# Nanobody design against an Enterococcus effector binding domain

The target is a bacterial transcription activator effector binding domain-containing protein from Enterococcus.

Target sequence: METIRFIRLPKCKAITSGYAYNEEPFQKNGKLELFDSFWSKLDQSRVDNWYSRDYLMYGREQDAMIWYYAVPDDFDQDVSPWEVVELEGGLYACAAANAGSFKDEQQVYGEIKKYIADSERFILDERENHYDLCTVMTPSDAAEALGYSQIEIMVPVRIAEPDSLKK

Starting nanobody, numbered sequentially along the chain: QVQLQESGGGLVQAGGSLRLSCAVSGITYGNYPAYWYRQAPGKQRELVAIIFNYMFIKYADSAKGRFTISRDNTKNTVYLQMDNLKPEDTAVYYCNAVRKGDSYWGQGTQVTVSS

In silico complex, binder last:
């Protein structure tokens, strides 16, 4: 079993793609393809780059992906046509997976979900805007050397009160 | 130079199974969106399945429950497992990968399902 870590994402300012409702959001000129190109270029110019700060979320109610790129609180650049929003943050149960292996991604995701389901201390956070997310953790030069990338699979959780765990 | 090459097509009886493979070269690592499309004679090309990662997999209604898209980026290959095949699944199947705004296509592989 992969080691599960608990990470708190802070409330922060972020640039967002908005929800991508079309079936082919990653095709040429699709919303997520355009956003990936945008934030990736912006990220290359930052000197404070020691954490991953793009978050790809699945909006459960929307049945659509949404991408966020976290920026400093004093960020003031024009990002049209994209929008700047405030992310609430939250507590996440996390583990790394090989981004190149769909089987590994599914296994790691399933292990996190099982851990939380069996837990007396944690429950899934099912509030609006608290969704499953992932982020690429491996810098591009390290990924080139390795021959694969690693992603952090992140499942939103809350600390359960003892009475709420007795189900 | 991104190149895609499909394989695994052929003739199969109805109710049978095939596994298509799409070998991708020129992308060395990471997740990239990949698709399977198909085109039957006299018809428009149609989407069959999409894979990006564990959170984003979609199937056309005609494929749901019978087809499974998957990938192994360590082999740089995208797969389509097709089960319980029907004559209406007869088509040329194309894989498609997207990288940095450019769309790349394979040459296609013929799937023929006999009754």
């Amino acid at each position: 079993m992969e080691t599960i870590r608990f990470i708190r994402l802070p409330k922060c300012k972020a640039i967002t793609s908005g929800y991508a409702y079309n079936e082919e959001p990653f095709q040429k000129n699709g919303k997520l393809e355009l956003f990936d190109s945008f934030w990736s270029k912006l990220d290359q110019s930052r000197v404070d780059n020691w954490y991953s700060r793009d978050y790809l979320m699945y909006g459960r109610e929307q049945d659509a992906m949404i991408w966020y790129y976290a920026v400093p609180d004093d960020f003031d650049q024009d990002v049209s046509p994209w929008e700047v929003v405030e992310l609430e943050g939250g507590l996440y149960a996390c583990a790394a997976a090989n981004a190149g292996s769909f089987k590994d991604e599914q296994q790691v995701y399933g292990e996190i979900k099982k851990y939380i389901a069996d837990s007396e201390r944690f429950i899934l956070d099912e509030r609006e805007n608290h969704y499953d997310l992932c982020t690429v953790m491996t810098p591009s030069d390290a990924a080139e050397a390795l021959g694969y990338s690693q992603i952090e699979i992140m499942v939103p959780v809350r600390i359960a009160e003892p009475d709420s765990l007795k189900k | 130079q991104v190149q895609l090459q499909e394989s695994g097509g052929g003739l199969v009886q109805a109710g049978g199974s095939l596994r298509l493979s799409c070998a991708v070269s020129g992308i060395t690592y990471g997740n990239y969106p990949a698709y399977w499309y198909r085109q039957a004679p006299g018809k428009q090309r149609e989407l069959v399945a999409i894979i990006f990662n564990y959170m984003f997999i979609k199937y056309a209604d005609s494929a749901k429950g019978r087809f499974t898209i998957s990938r192994d980026n360590t082999k740089n290959t995208v797969y389509l497992q097709m089960d319980n095949l029907k004559p209406e699944d007869t088509a040329v199947y194309y894989c498609n990968a997207v990288r940095k705004g450019d769309s790349y296509w394979g040459q296609g592989t013929q799937v023929t399902v006999s009754s």

All structures and binding effects here are inferred by computation, and none has been observed experimentally.

## The CDR1 and CDR2 loops

If Y29K in CDR1 and F52M and F56H in CDR2 are made, the binder is predicted to bind the target worse than the starting design, our first baseline. Originally, Y29 rests on target A143 and Y148, F52 on target F26 and L56, and F56 on target P25, F26 and M65. The variant has no reliable placement on the target. Replacing three aromatic side chains together plausibly costs packing.

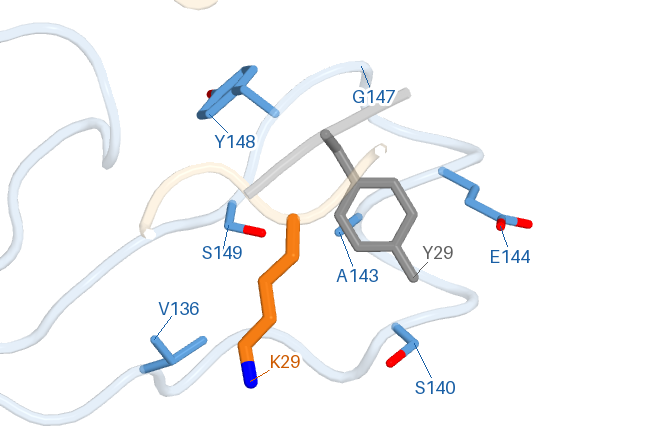
Y29K near target A143, E144 and Y148, with the old side chain gray, the new one orange and target residues blue. Each close-up shows one of several predicted models, with close polar atoms joined by dashes; the text follows the consensus of the predictions, so the two can differ.

With F52A, N53W and Y54F, all in CDR2, the binder appears in the model to bind far more tightly, and this variant becomes the baseline. N53 only grazes the target, whereas W53 packs against target F26, L56 and W67. A52 keeps the contact with target F26 and may leave room for the tryptophan. F54 gives up a hydrogen bond to the backbone of target L133, keeps its own backbone bond to target E105, and lies among target L56, M57, M65, D132, L133, C134 and I153. Binder M55 shifts toward target F102 and E105. The loop seems to fill a hydrophobic surface better, though the credit belongs to all three substitutions jointly.

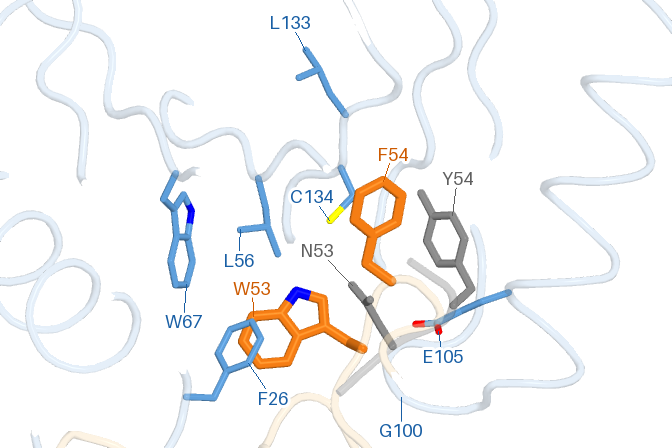
Y54F and N53W near target F26, L56, W67, E105 and C134.

The variant with Y35S in CDR1 and F56V in CDR2 is a much weaker predicted binder than the baseline. Y35 packs against target Q27 and hydrogen-bonds to its backbone, while F56 covers target P25, F26 and M65. No dependable complex emerges, perhaps because the shorter side chains cannot reach these partners.

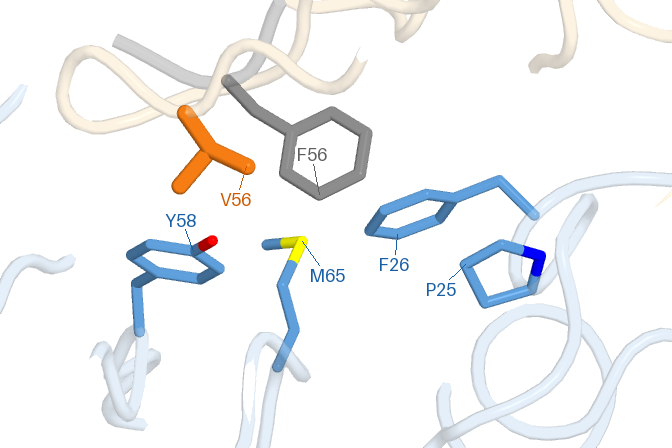
F56V near target P25, F26 and M65.

Once T28R and N31Y in CDR1 and V98T in CDR3 are made, the binder is expected to grip the target far more loosely than the baseline does. R28, like T28, hardly reaches the target. Y31 adds target V136 to the existing contact with target S149, and T98 adds a hydrogen bond to the backbone of target F26. Binder F56 gains target Y58, while binder F54 loses target L56. These mostly added contacts do not explain the decline.

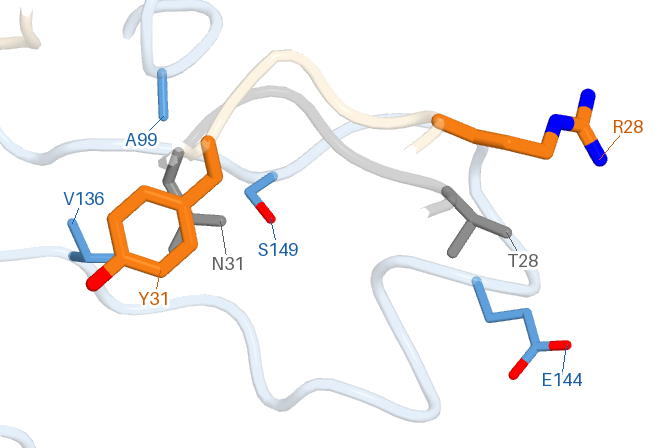
N31Y and T28R near target V136, E144 and S149.

## Nonpolar side chains and their surroundings

If Y35R in CDR1, W53R in CDR2 and S103N in CDR3 are made, predicted binding is far worse. In the baseline, Y35 and S103 both hydrogen-bond to target Q27, and W53 sits against target F26, L56 and W67. The variant cannot be placed with confidence. One likely cost is putting a charged arginine among hydrophobic side chains, which offer little to replace the water it sheds.

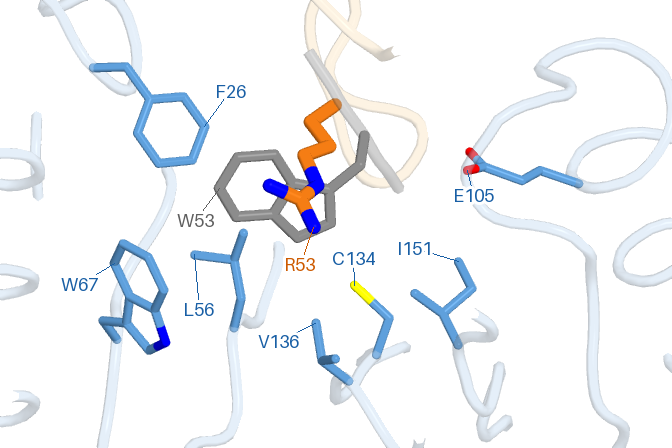
W53R near target F26, L56 and W67.

With M55S in CDR2 and G101Q in CDR3, the modelled binder holds the target far less tightly. M55 lies along a target helix, touching F102, E105, Q106 and Y109, and binder G101 makes a backbone hydrogen bond to target E33. The new pose is uncertain, but serine is probably too short to cover the helix as methionine does.

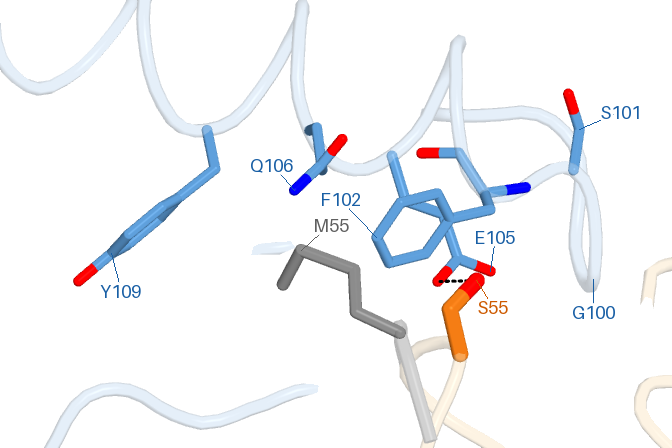
M55S near target F102, E105, Q106 and Y109.

The variant carrying G30Y in CDR1 and K58Y in CDR2 is computed to be a far weaker binder. G30 just brushes target A99 and G100, and K58 forms a salt bridge with target D63. No clear binding arrangement is found. A tyrosine may be too bulky at position 30, and the one at 58 cannot pair charges.

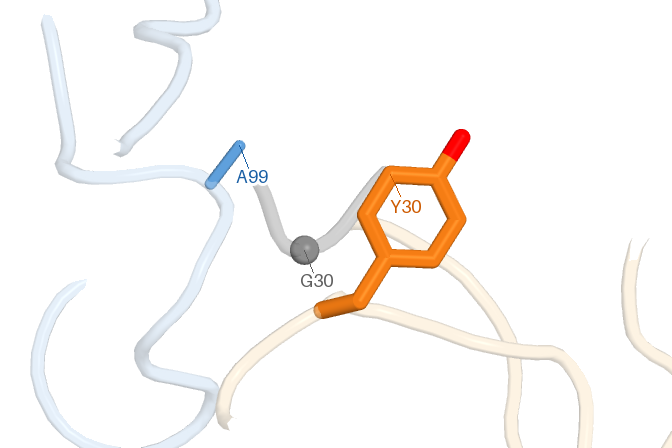
G30Y near target A99.

Once F54Y and M55P are made in CDR2, the predicted grip is much looser than the baseline's. Both original residues pack extensively and hydrogen-bond to target E105 through their backbones. The variant yields no trustworthy pose. Proline lacks an amide hydrogen and restricts the backbone, so it may disrupt this arrangement whatever the tyrosine does.

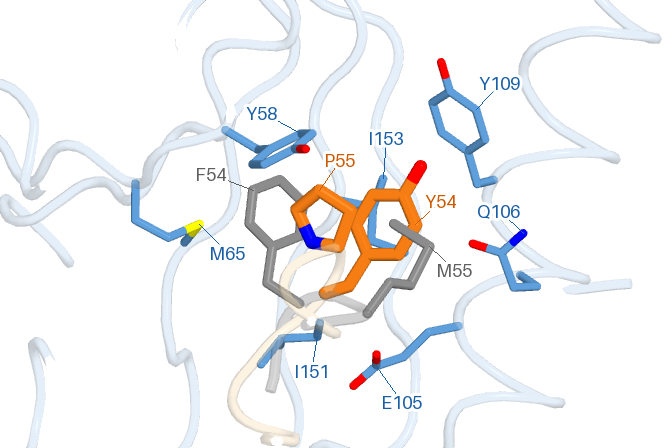
F54Y and M55P near target M65, E105, Y109 and I153.

## CDR3 and the aromatic residues

If V98S and G101K are made in CDR3, the binder is predicted to bind about equally well, and the baseline stays. S98 trades packing on target Q27 for a hydrogen bond to it. K101 loses glycine's backbone bond to target E33 and makes only a glancing contact. Small gains and losses elsewhere may cancel, and this exposed-looking edge appears to tolerate polar side chains.

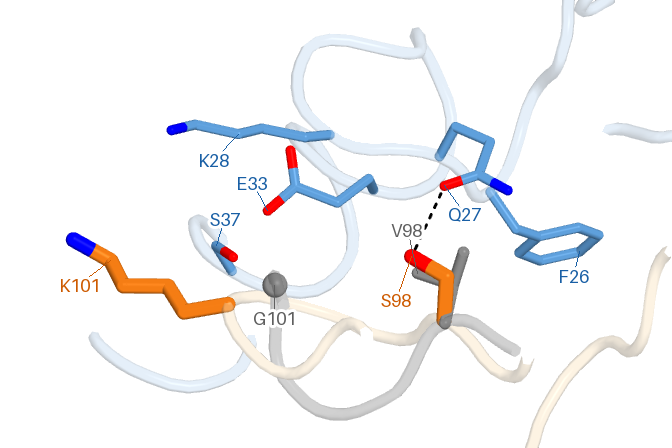
V98S and G101K near target Q27, E33 and S37.

With Y29F in CDR1, F54V in CDR2 and G101K in CDR3, the binder is computed to bind far less tightly. Baseline Y29 touches target Y148, and F54 spans the surface around target M65, C134 and I153. The variant's position is unresolved. Since the previous variant tolerates G101K, suspicion falls on the other substitutions, especially the loss of a broad ring at 54.

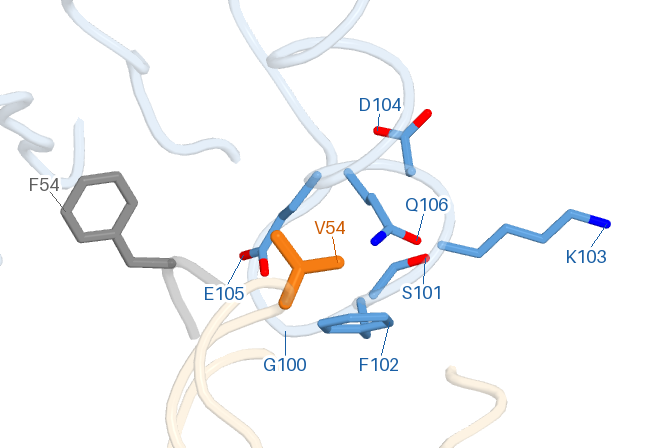
F54V near target F102, E105 and Q106, with the variant laid onto the earlier design's pose.

The variant with W53F and F56T in CDR2 is a far weaker binder in the prediction. Both original rings press on target F26, with W53 also reaching target L56 and W67, and F56 reaching target P25 and M65. No convincing complex forms. Shrinking both plausibly leaves this patch underfilled, although their separate costs are unknown.

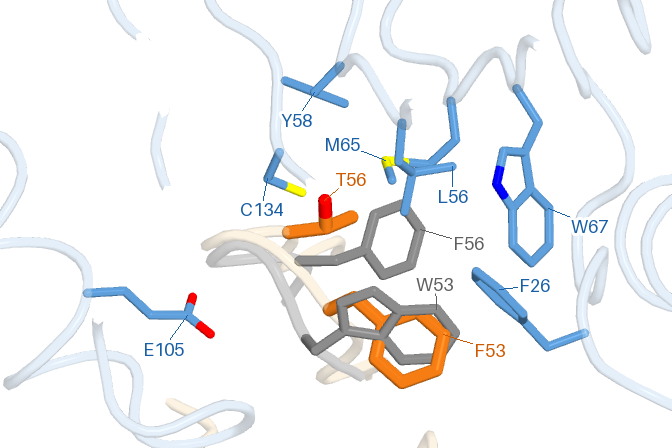
W53F and F56T near target F26, L56, M65 and W67.

## CDR1 at the edge of the site

Once G30S and Y35I are made in CDR1, the binder is expected to grip the target more tightly, and this variant becomes the baseline. S30 packs on target A99 and hydrogen-bonds to the backbone of target S149, which suggests that a small polar side chain fits here. I35 keeps the packing on target Q27 without tyrosine's hydrogen bond, so that bond seems dispensable.

Elsewhere, binder T28 replaces Y29 against target Y148, binder N31 bonds to target S149, and binder W53 reaches target A99. The same shifts occur in the neutral V98S and G101K variant, so they are unlikely to explain the gain alone. Framework Y37 also loses its contacts with target E24.

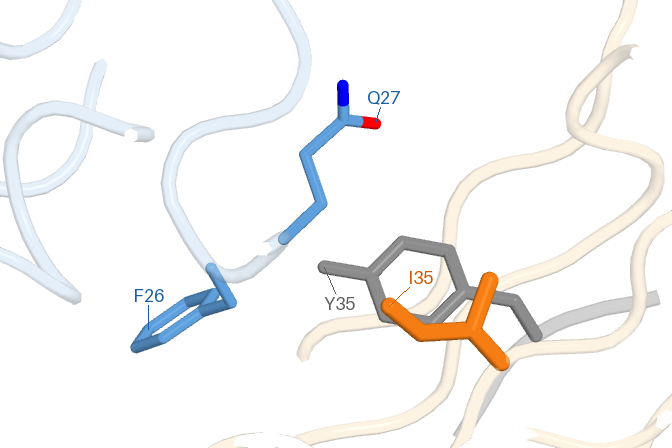
Y35I near target F26 and Q27.

## CDR2 and the charged residues of CDR3

If W53G in CDR2 and V98L and R99Q in CDR3 are made, the binder is predicted to bind far worse. In this baseline, V98 packs on target K28 and E33, and R99 forms a salt bridge with target D36. The variant has no well-defined pose. Glycine removes the entire tryptophan side chain and glutamine removes the charge, and either could be costly.

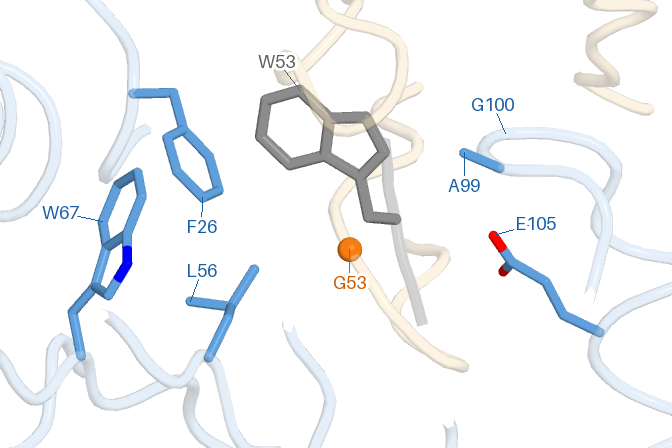
W53G near target F26, L56, W67 and A99.

With A52F in CDR2 and K100R in CDR3, modelled binding is much less tight. F52 regains target L56, but binder W53 loses target F26, as though the two rings compete for space. K100 packs on target D36 and S40 and hydrogen-bonds to the latter, whereas R100 only skims target E33. Keeping a charge does not guarantee keeping its contacts.

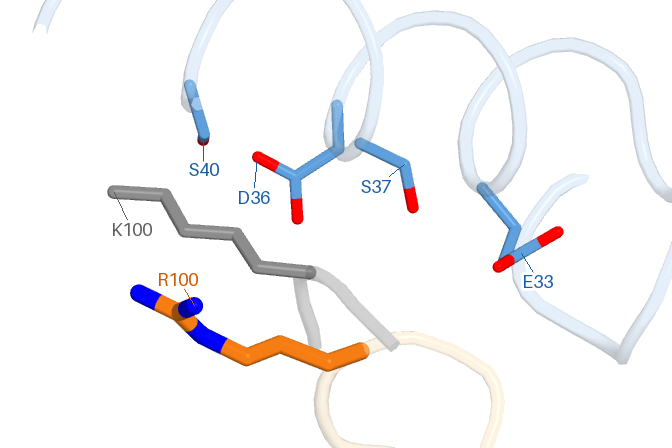
K100R near target E33, D36 and S40.

The variant with M55L in CDR2 and R99K in CDR3 is a far weaker predicted binder. L55 retains all of methionine's partners, but K99 loses the salt bridge with target D36. Binder K100 also loses target D36, and binder W53 loses target W67. The contacts point toward position 99, where arginine's longer reach may matter, but they do not clear the leucine.

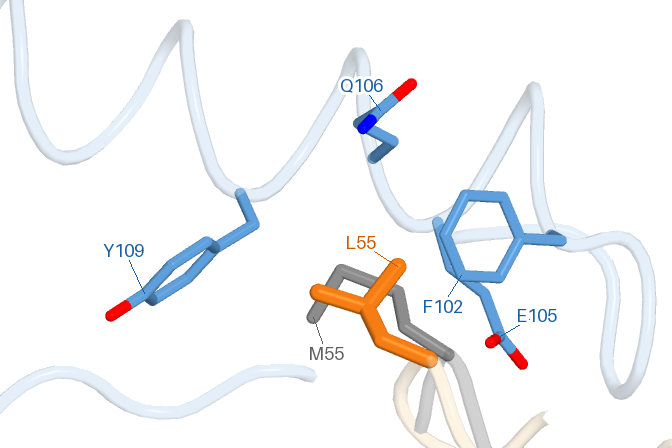
M55L near target F102, E105, Q106 and Y109.

Once I51A, W53R and M55E are made in CDR2, the computed grip is far looser than the baseline's. I51 has only marginal contact with target G100 and F102, but W53 and M55 both pack broadly. No credible pose results. Two charges replace largely nonpolar side chains, and E55 may also be repelled by target E105.

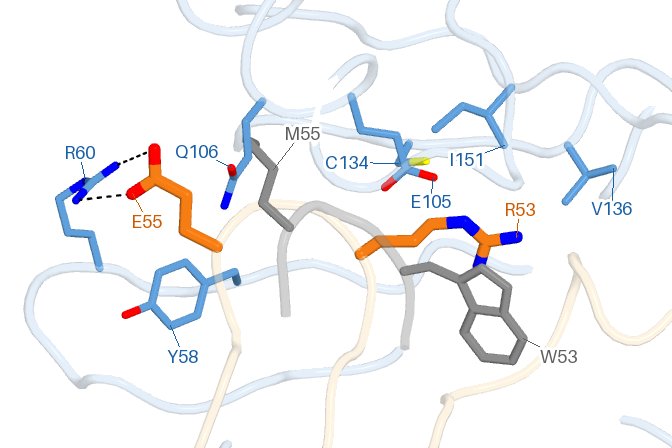
W53R and M55E near target E105, Q106 and C134.

If F54Y and I57P are made in CDR2, predicted binding is far worse. Baseline F54 lies against target M65, D132, L133, C134 and I153, and I57 against target F102. The variant's placement is again uncertain. Proline may distort the loop, and because both F54Y variants include one, the cost of the hydroxyl remains unknown.

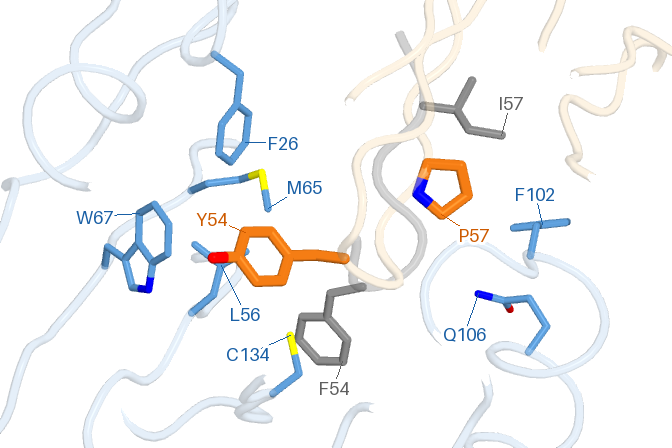
F54Y and I57P near target M65, F102 and C134.

With I50L in CDR2 and V98Y in CDR3, the binder appears in the model to bind less tightly. Y98 adds packing on target Q27 and a hydrogen bond to target E33. However, L50 largely loses isoleucine's contact with target F26, and binder W53 loses target W67. Gains at the edge may fail to repay looser hydrophobic packing.

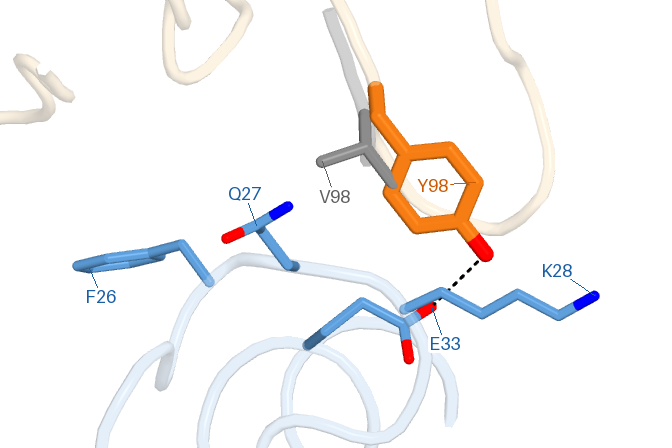
V98Y near target Q27, K28 and E33.

## The complete interface

The best design carries G30S, Y35I, F52A, N53W and Y54F. It is predicted to bind far better than the starting nanobody, and its interface is modelled with confidence.

Final sequence: QVQLQESGGGLVQAGGSLRLSCAVSGITYSNYPAIWYRQAPGKQRELVAIIAWFMFIKYADSAKGRFTISRDNTKNTVYLQMDNLKPEDTAVYYCNAVRKGDSYWGQGTQVTVSS

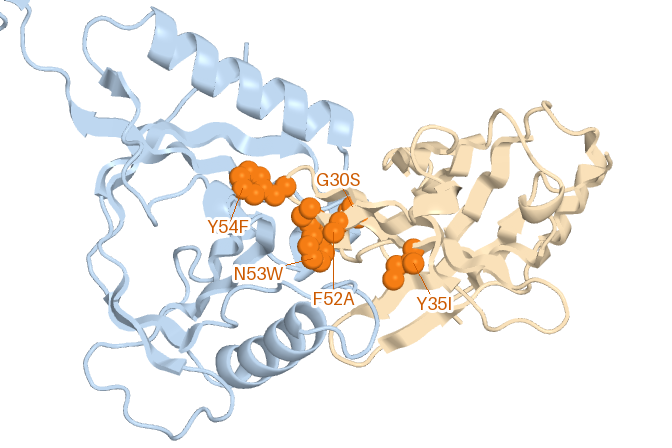
The final complex, with the target pale blue, the binder pale orange and side chains that differ from the start as orange spheres.

The predictions favor a hydrophobic CDR2 as the center of the interface. Binder W53 supplies a large ring against target F26, L56 and W67, with a small A52 beside it. Binder F54 covers the surface around target C134 and I153, and binder F56 covers target P25, F26 and M65. Binder M55 lays a long nonpolar chain along the target helix from F102 to Y109, and the backbones of 54 and 55 bond to target E105.

Around this center, they favor a small polar S30 near target S149, nonpolar I35 against target Q27 and I50 against target F26. In CDR3, they favor R99 paired with target D36 and K100 reaching target S40. They disfavor shrinking the CDR2 rings at 53, 54 and 56, adding charges or prolines among them, crowding positions 30 and 52, and interchanging arginine and lysine at 99 and 100. Every variant combines substitutions, so these preferences for individual positions remain inferences.